# An antibody Fv against an archaeal nucleotidyltransferase domain

The surface covered by this antibody fragment joined helices, a stretch of β-strand and nearby loops, with a mix of aromatic and acidic side chains. It belonged to a polymerase beta nucleotidyltransferase domain-containing protein from unclassified Candidatus Micrarchaeota. All structures and binding effects described here came from computation rather than measurement.

Target: MLRWLLGSEARERVLCALFGGAPAGMHFREIVKRTGCNPRSVKSVLDAFEAAGAVESVRRGNQRVYSPNAKHFLYGELSSIARKSGGLAGVLKKALDGSEVRAAFVYGSLARGDERSASDVDLIVVGKMAAGFYKRLNAAEEALGREVNPSFYSEAEFREAARKGFLKAVLKKEKLMVIGSETELERLA

Starting design: VH: EVQLVESGGGLVQPGGSLRLSCAASGFTLDSYEMHWVRQAPGKGLEWVASINARMGTKSYADSVKGRFTISADTSKNTAYLQMNSLRAEDTAVYYCAREGRVRKRRKRKTYFLDYWGQGTLVTVSS VL: DIQMTQSPSSLSASVGDRVTITCRASQSVSRYLAWYQQKPGKAPKLLIYSANDRASGVPSRFSGSRSGTDFTLTISSLQPEDFATYYCQQRDYTGKYTFGQGTKVEIK

Co-folded model of the target and the binder:
């Protein structure tokens, strides 16, 4: 998704791993595992990101822990890019493969960028659940290191629920779109 | 103290209707998914329906879809099961149950019913 | 639909025996499964959730384990109050709960 901008798949994957929901940081070996890139490539990217001040590292025992620098002037932008391009949204979109989905979005603390290291992923889906969804959801939870709490609505159920109560409040707040657009949500409500 | 009290069971003719209630105390209904599970005489447990009152989502077993409607009134802290077009095979004890929540933050989501009512008998017979 | 096959459907055992009940899922939908105990005329009671976590107040003689799609409930030393019917339960791939058919544990 962002290879054209970042110059390499390794840069894209490392950006998404660190800025896409890991504010407390990651050991080097975990970054290698999550990105699926060779260790030399990961190290080269991390050195470049650290040199630019976007990432910090400290030594903890036998490994370095790398974390996003929340004080970097583009921290918010880099986090938003990572979430949209293939971090949280991309993993969730893959879990919805085969489902008939009109729209899907994340809400709550993760959508606002207000997450804690253990925050759940709250996911709303307007559509029909496909066979095998819970198996793919388990895979998504493994990849994210977080629990995912999905709620499926038919179009009629979504319209009814959006008129009042909790869902009405959710729709007024920031959302991370996984499938579809904010405009499409407005029409479905 | 969590408690679930079912009511509304009874004898009804085939094709008739009945509404079950599940009064909850010790927790707020909109914080937990609620389930109906039934057990025919001498048979095993059969899941019937669930509701997440906060999210407004519902699910039904294929055997009752289109005939049964689950609902909740959060102001009365009560879940309901409206049963229409009743059949002899719907004869069972109907339990209300709460879906539990894992308290440990690092535990992955799992699905289990931690509190059950004592059940209400529905008999569908001529 | 997921099929939950419990075995055996019934067994006879003596106090002090080790009892093993197996629940097999026809598909690997979830790594987690719950076990319930039910005595005649009573509501089911949760014993085990997340395949191997005991519910509050459940004696340590009850344990659960998983190997692939096979889940096992073990009672290490059967007590008189353990004669009951046991059910496993998962959420299937459509999001619906599915129970096993039950295993009745009787006194020899």

Numbering is sequential along each chain. Binder residues are marked VH or VL, and unmarked residues belong to the target.

## The CDR3 loops and the rim of the site

The first mutant combined VH R108Q in CDR-H3 with VL D92E and Y93L in CDR-L3, and it underperformed the starting design in silico. VH Arg108 had formed a salt bridge with Glu142, VL Tyr93 had rested against Ala131, and VL Asp92 had grazed Tyr134. Glutamine could not keep that charge pairing, a plausible cost, but the mutant could not be placed reliably on the target.

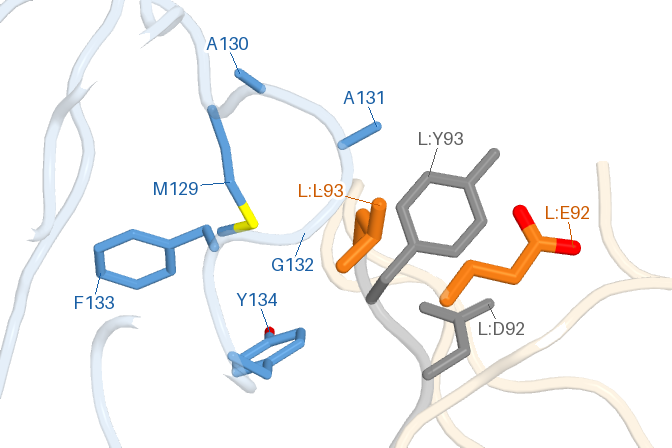
VL Y93L and D92E near Ala131 and Tyr134, with old side chains in gray, new ones in orange and target residues in blue. Throughout, dashed lines are the polar contacts of just the one model drawn; the discussion ignores those that don't recur across predictions.

With VH R54D (CDR-H2), VH K109S (CDR-H3) and VL V29I (CDR-L1), computed binding went down sharply. VH Arg54 had lain against Phe166, while the backbones of VH Lys109 and VL Val29 had hydrogen-bonded to Glu147 and Asn138. No dependable complex emerged, though a short, charged aspartate would be expected to cover a phenyl ring poorly.

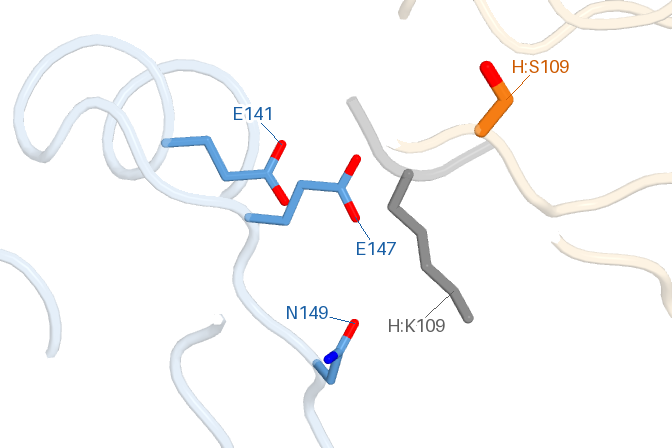
VH K109S overlaid on the earlier pose, near Glu141, Glu147 and Asn149.

## The strand and the neighbouring helix

VH M55K in CDR-H2, together with VL V29I and R31Y in CDR-L1, left predicted binding about unchanged. VH Met55 had nestled among Tyr107, Ile124 and Phe166. Lysine kept the Phe166 contact and a backbone hydrogen bond to Tyr153, trading the rest for a hydrogen bond to Ser151. VL Ile29 lost the bond to Asn138, and VL Tyr31 gave up a salt bridge with Glu142 to skim Asn138. Gains and losses may have cancelled.

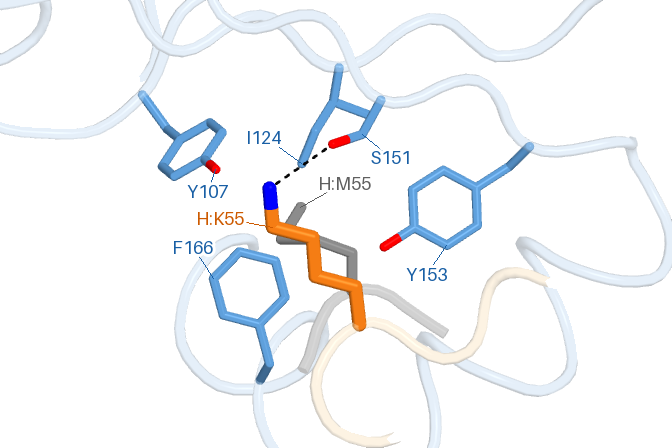
VH M55K among Tyr107, Ile124, Ser151, Tyr153 and Phe166.

The next mutant paired VH M55K and K58R in CDR-H2 with VL T94F in CDR-L3, and it outperformed the starting design in silico. VH Lys55 again reached Ser151, and VH Arg58 brushed Glu157 as lightly as lysine had. Where VL Thr94 had only skirted Met129 and Tyr134, phenylalanine settled against Met129, Phe133 and Phe152.

The binder also shifted. VL Arg91 left Tyr134, while VL Tyr93 moved from Ala131 to Tyr134 and Leu137 and hydrogen-bonded to Asn138. Covering this hydrophobic patch was a likely source of the gain, although no edit was tested alone. All three were carried forward in the best design so far.

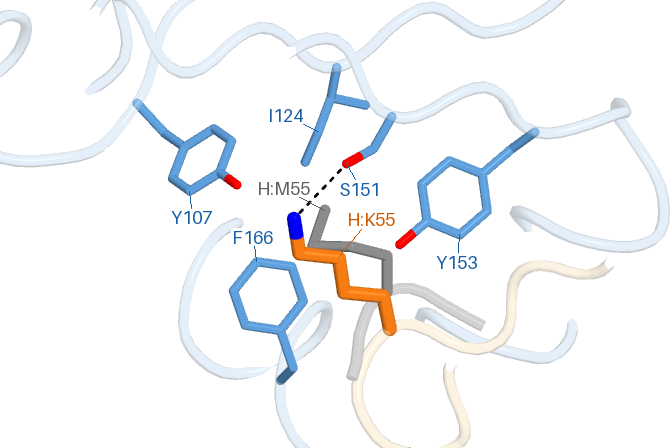
VH M55K beside Ser151, Tyr153 and Phe166.

## CDR-H2, CDR-L1 and the target's aromatic rings

The predicted effect of VH R54N, VH Y111S (CDR-H3) and VL V29G was negative. Asparagine at VH 54 hardly reached Phe166. VL Val29, which in the shifted pose leaned on Tyr134 and bonded to it through the backbone, gave way to a glycine with no lasting contact. VH 111 stayed off the target either way, so reduced cover of the two rings seemed the simplest explanation.

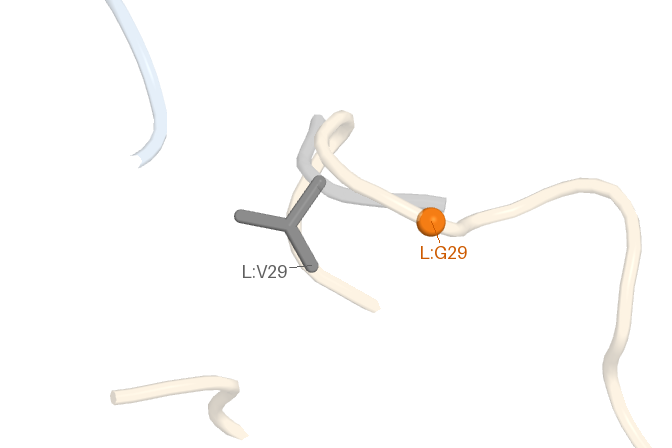
VL V29G, with the old binder overlaid on the new pose and no target residue close enough to draw.

A mutant carrying VH K55I with VL V29L and S30Y in CDR-L1 underperformed the best design so far by a wide margin. Isoleucine could not make the side-chain hydrogen bond from VH Lys55 to Ser151, and both VL edits added bulk beside Tyr134. Crowding was conceivable, but the pose was too uncertain to show it.

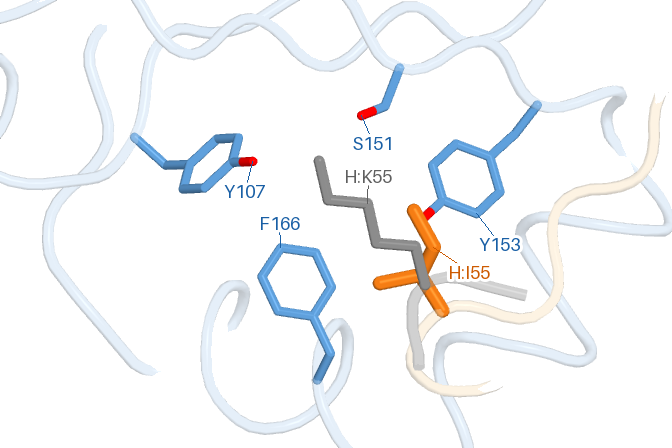
VH K55I overlaid on the earlier pose, near Ser151, Tyr153 and Phe166.

VH R54Y, VH K55R and VL V29T were predicted to diminish binding greatly. The edits altered both CDR-H2 residues lying against Phe166 and made the VL contact with Tyr134 more polar. Arginine preserved the charge at VH 55, so that charge alone was apparently insufficient. The new contacts could not be modelled with confidence.

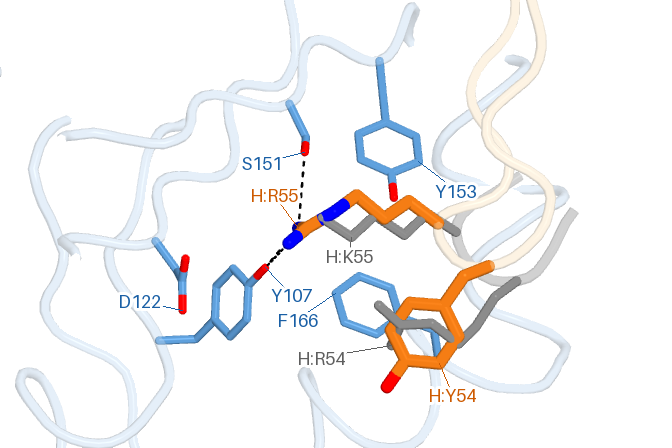
VH K55R and R54Y near Asp122, Ser151, Tyr153 and Phe166.

Computed binding also fell steeply with VH G56A and T57S in CDR-H2 plus VH K109E. VH Gly56 had lain at the fringe of Tyr153 and Glu157, VH Thr57 against Tyr153, and VH Lys109 along Glu147. The mutant had no trustworthy pose, but a glutamate facing Glu147 may well have been repelled.

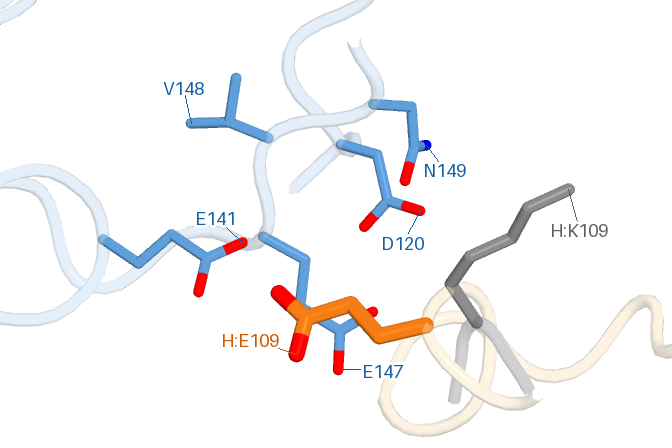
VH K109E overlaid on the earlier pose, near Asp120, Glu141 and Glu147.

The combination of VH R54P, VH T57V and VL R31G underperformed in silico. Valine, similar in shape to threonine, kept the Tyr153 contact, but proline scarcely met Phe166. Glycine removed the salt bridge that VL Arg31 now made with Glu147, and VL Val29 slipped off Tyr134. These losses, with nothing gained in exchange, probably accounted for the decline.

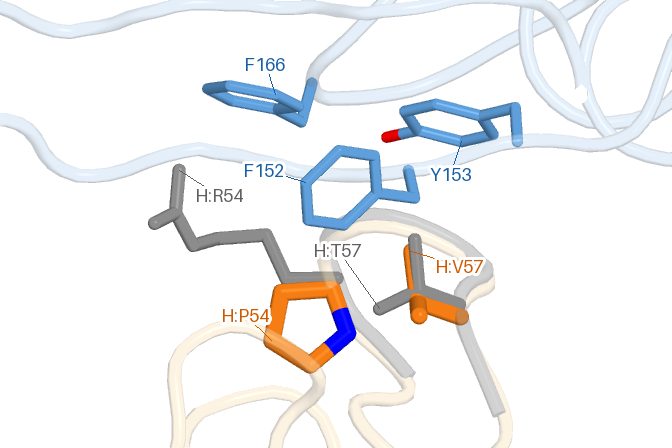
VH T57V and R54P beside Phe152, Tyr153 and Phe166.

## The helix around Tyr134

For VH R108K with VL S28F (CDR-L1) and D92S, the predicted effect was negative. VH 108 and VL 92 remained marginal contacts. VL Phe28 replaced a backbone hydrogen bond to Asn138 with packing against Lys135 and Asn138, while VL Arg91 gained Tyr134 and VL Phe94 gained Ala130 and Ala131. However, VL Tyr93 lost Leu137 and its bond to Asn138, and VL Val29 left Tyr134. The added contacts seemingly did not repay those losses.

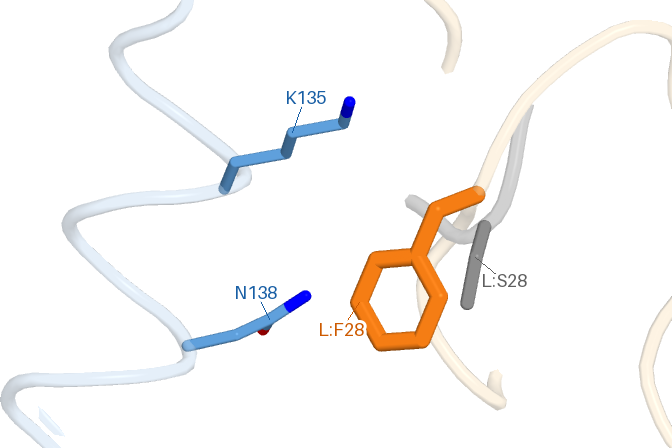
VL S28F near Lys135 and Asn138, with the old binder overlaid on the new pose.

VH G56D, VL V29F and VL Y93I sent computed binding far down. VL Tyr93 had stretched across Phe133, Tyr134, Leu137 and Pro150 while hydrogen-bonding to Asn138 and Glu141. Isoleucine offered neither its ring nor its hydroxyl. The other edits put an acid near Glu157 and a bulky ring beside Tyr134. With no credible placement for the mutant, any of them could have contributed.

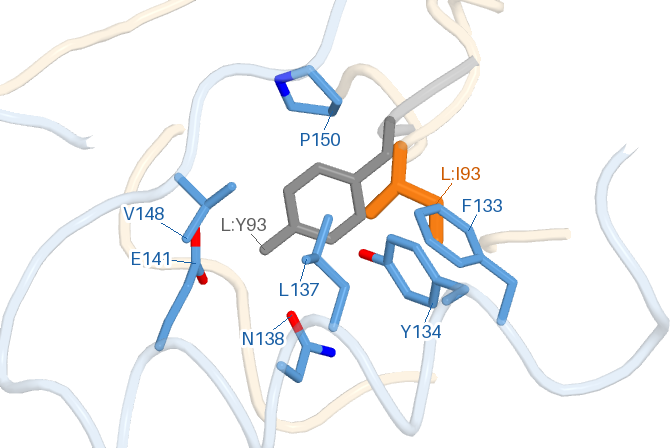
VL Y93I overlaid on the earlier pose, among Phe133, Tyr134, Leu137, Asn138, Glu141 and Pro150.

## The acidic patch and the strand beside it

The reversion VH K55M, joined by VH K109R and T110V in CDR-H3, was predicted to diminish binding. Methionine regained Ile124 but gave up Ser151. VH Arg109 left Glu147 for a salt bridge with Glu141, contact with Leu137 and a hydrogen bond to the Val148 backbone. VH 110 stayed clear of the target, and VL Val29 lost Tyr134. With such mixed changes, the contacts did not clearly explain the result.

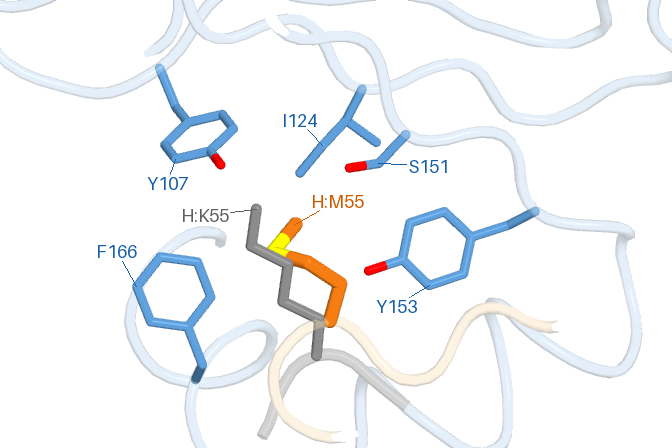
VH K55M among Tyr107, Ile124, Ser151, Tyr153 and Phe166.

VH K109S, VL R31Y and VL A51D (CDR-L2) together were predicted to boost binding. VH Ser109 kept the backbone hydrogen bond to Glu147 and added one from its side chain. VL Tyr31 surrendered the salt bridge with Glu147, only brushing it and Val148, and VL 51 made no steady contact before or after.

The pose shifted again, taking VL Val29 off Tyr134. In CDR-H3, VH Arg101 now paired with Asp120 and Glu147, and VH Arg103 with Asp120. Removing two basic side chains near Glu147 may have made room for these arginines. VH K109S and VL R31Y had each appeared earlier in mutants that brought no gain, so their value probably depended on context. This mutant became the best design so far.

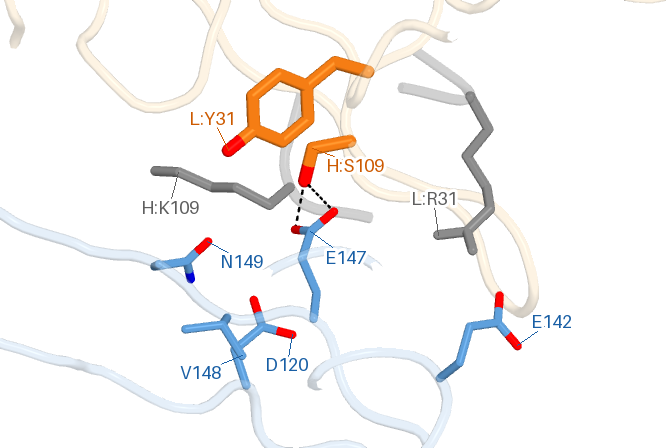
VH K109S and VL R31Y near Asp120, Glu142, Glu147 and Val148.

On that background, VH R54F, K55M and S109T underperformed heavily in silico. The edits changed both contacts with Phe166, removed the amine that bonded to Ser151 and added a branch beside Glu147. The binder's position became uncertain and the cause unclear, but greater hydrophobicity near Phe166 brought no evident benefit.

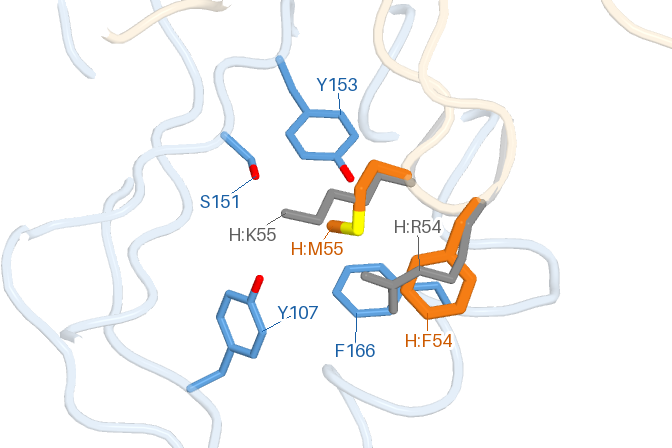
VH K55M and R54F overlaid on the earlier pose, near Ser151, Tyr153 and Phe166.

VH K55F, R101A and R108N had a strongly negative predicted effect. They removed the groups linking VH Lys55 to Ser151, VH Arg101 to Asp120 and Glu147, and VH Arg108 to its current partner, Glu141. Lost charge pairing was a reasonable explanation, though no convincing pose was available to confirm it.

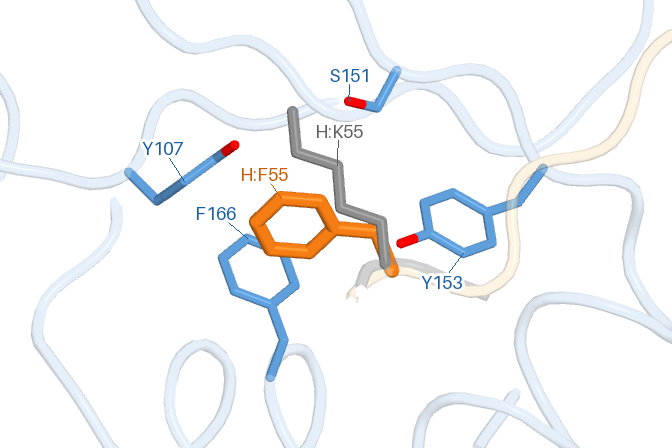
VH K55F overlaid on the earlier pose, near Tyr107, Ser151, Tyr153 and Phe166.

## The interface as a whole

The best design overall carried VH M55K, K58R and K109S with VL R31Y, A51D and T94F. It far outperformed the starting design in silico, with a moderately confident interface.

Final design: VH: EVQLVESGGGLVQPGGSLRLSCAASGFTLDSYEMHWVRQAPGKGLEWVASINARKGTRSYADSVKGRFTISADTSKNTAYLQMNSLRAEDTAVYYCAREGRVRKRRKRSTYFLDYWGQGTLVTVSS VL: DIQMTQSPSSLSASVGDRVTITCRASQSVSYYLAWYQQKPGKAPKLLIYSDNDRASGVPSRFSGSRSGTDFTLTISSLQPEDFATYYCQQRDYFGKYTFGQGTKVEIK

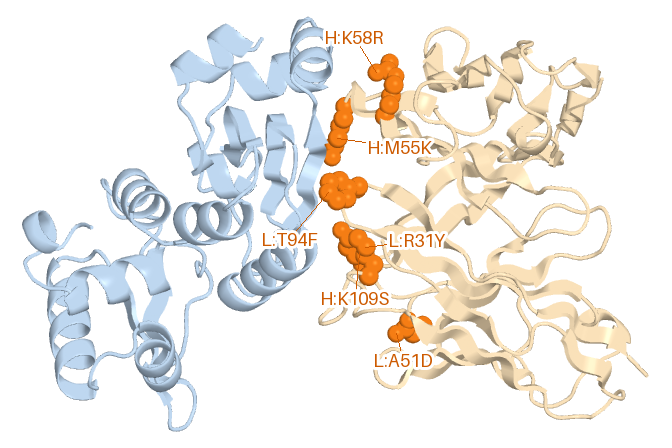
The whole final complex, with the target in pale blue, the binder in pale orange and side chains that differ from the start as orange spheres.

Because edits came in groups, preferences at single positions remained inferences. The predictions favored aromatic side chains in CDR-L3: VL Phe94 against Met129, Phe133 and Phe152, and VL Tyr93 across Tyr134, Leu137 and Pro150, hydrogen-bonded to Glu141. VL Ser30 and the framework residue VL Ile2 completed the cover of Tyr134.

At the acidic patch of Asp120, Glu141 and Glu147, they favored arginines at VH 101, 103 and 108, with a small hydrogen-bonding serine at VH 109. Near the strand, they favored long side chains against Phe166, namely VH Arg54 and Lys55, with the lysine also reaching Ser151 and VH Thr57 resting on Tyr153.

The predictions argued against replacing VH Arg54, VH Gly56 or VL Tyr93, stripping charge from the CDR-H3 arginines, or placing an acid at VH 109 opposite Glu147.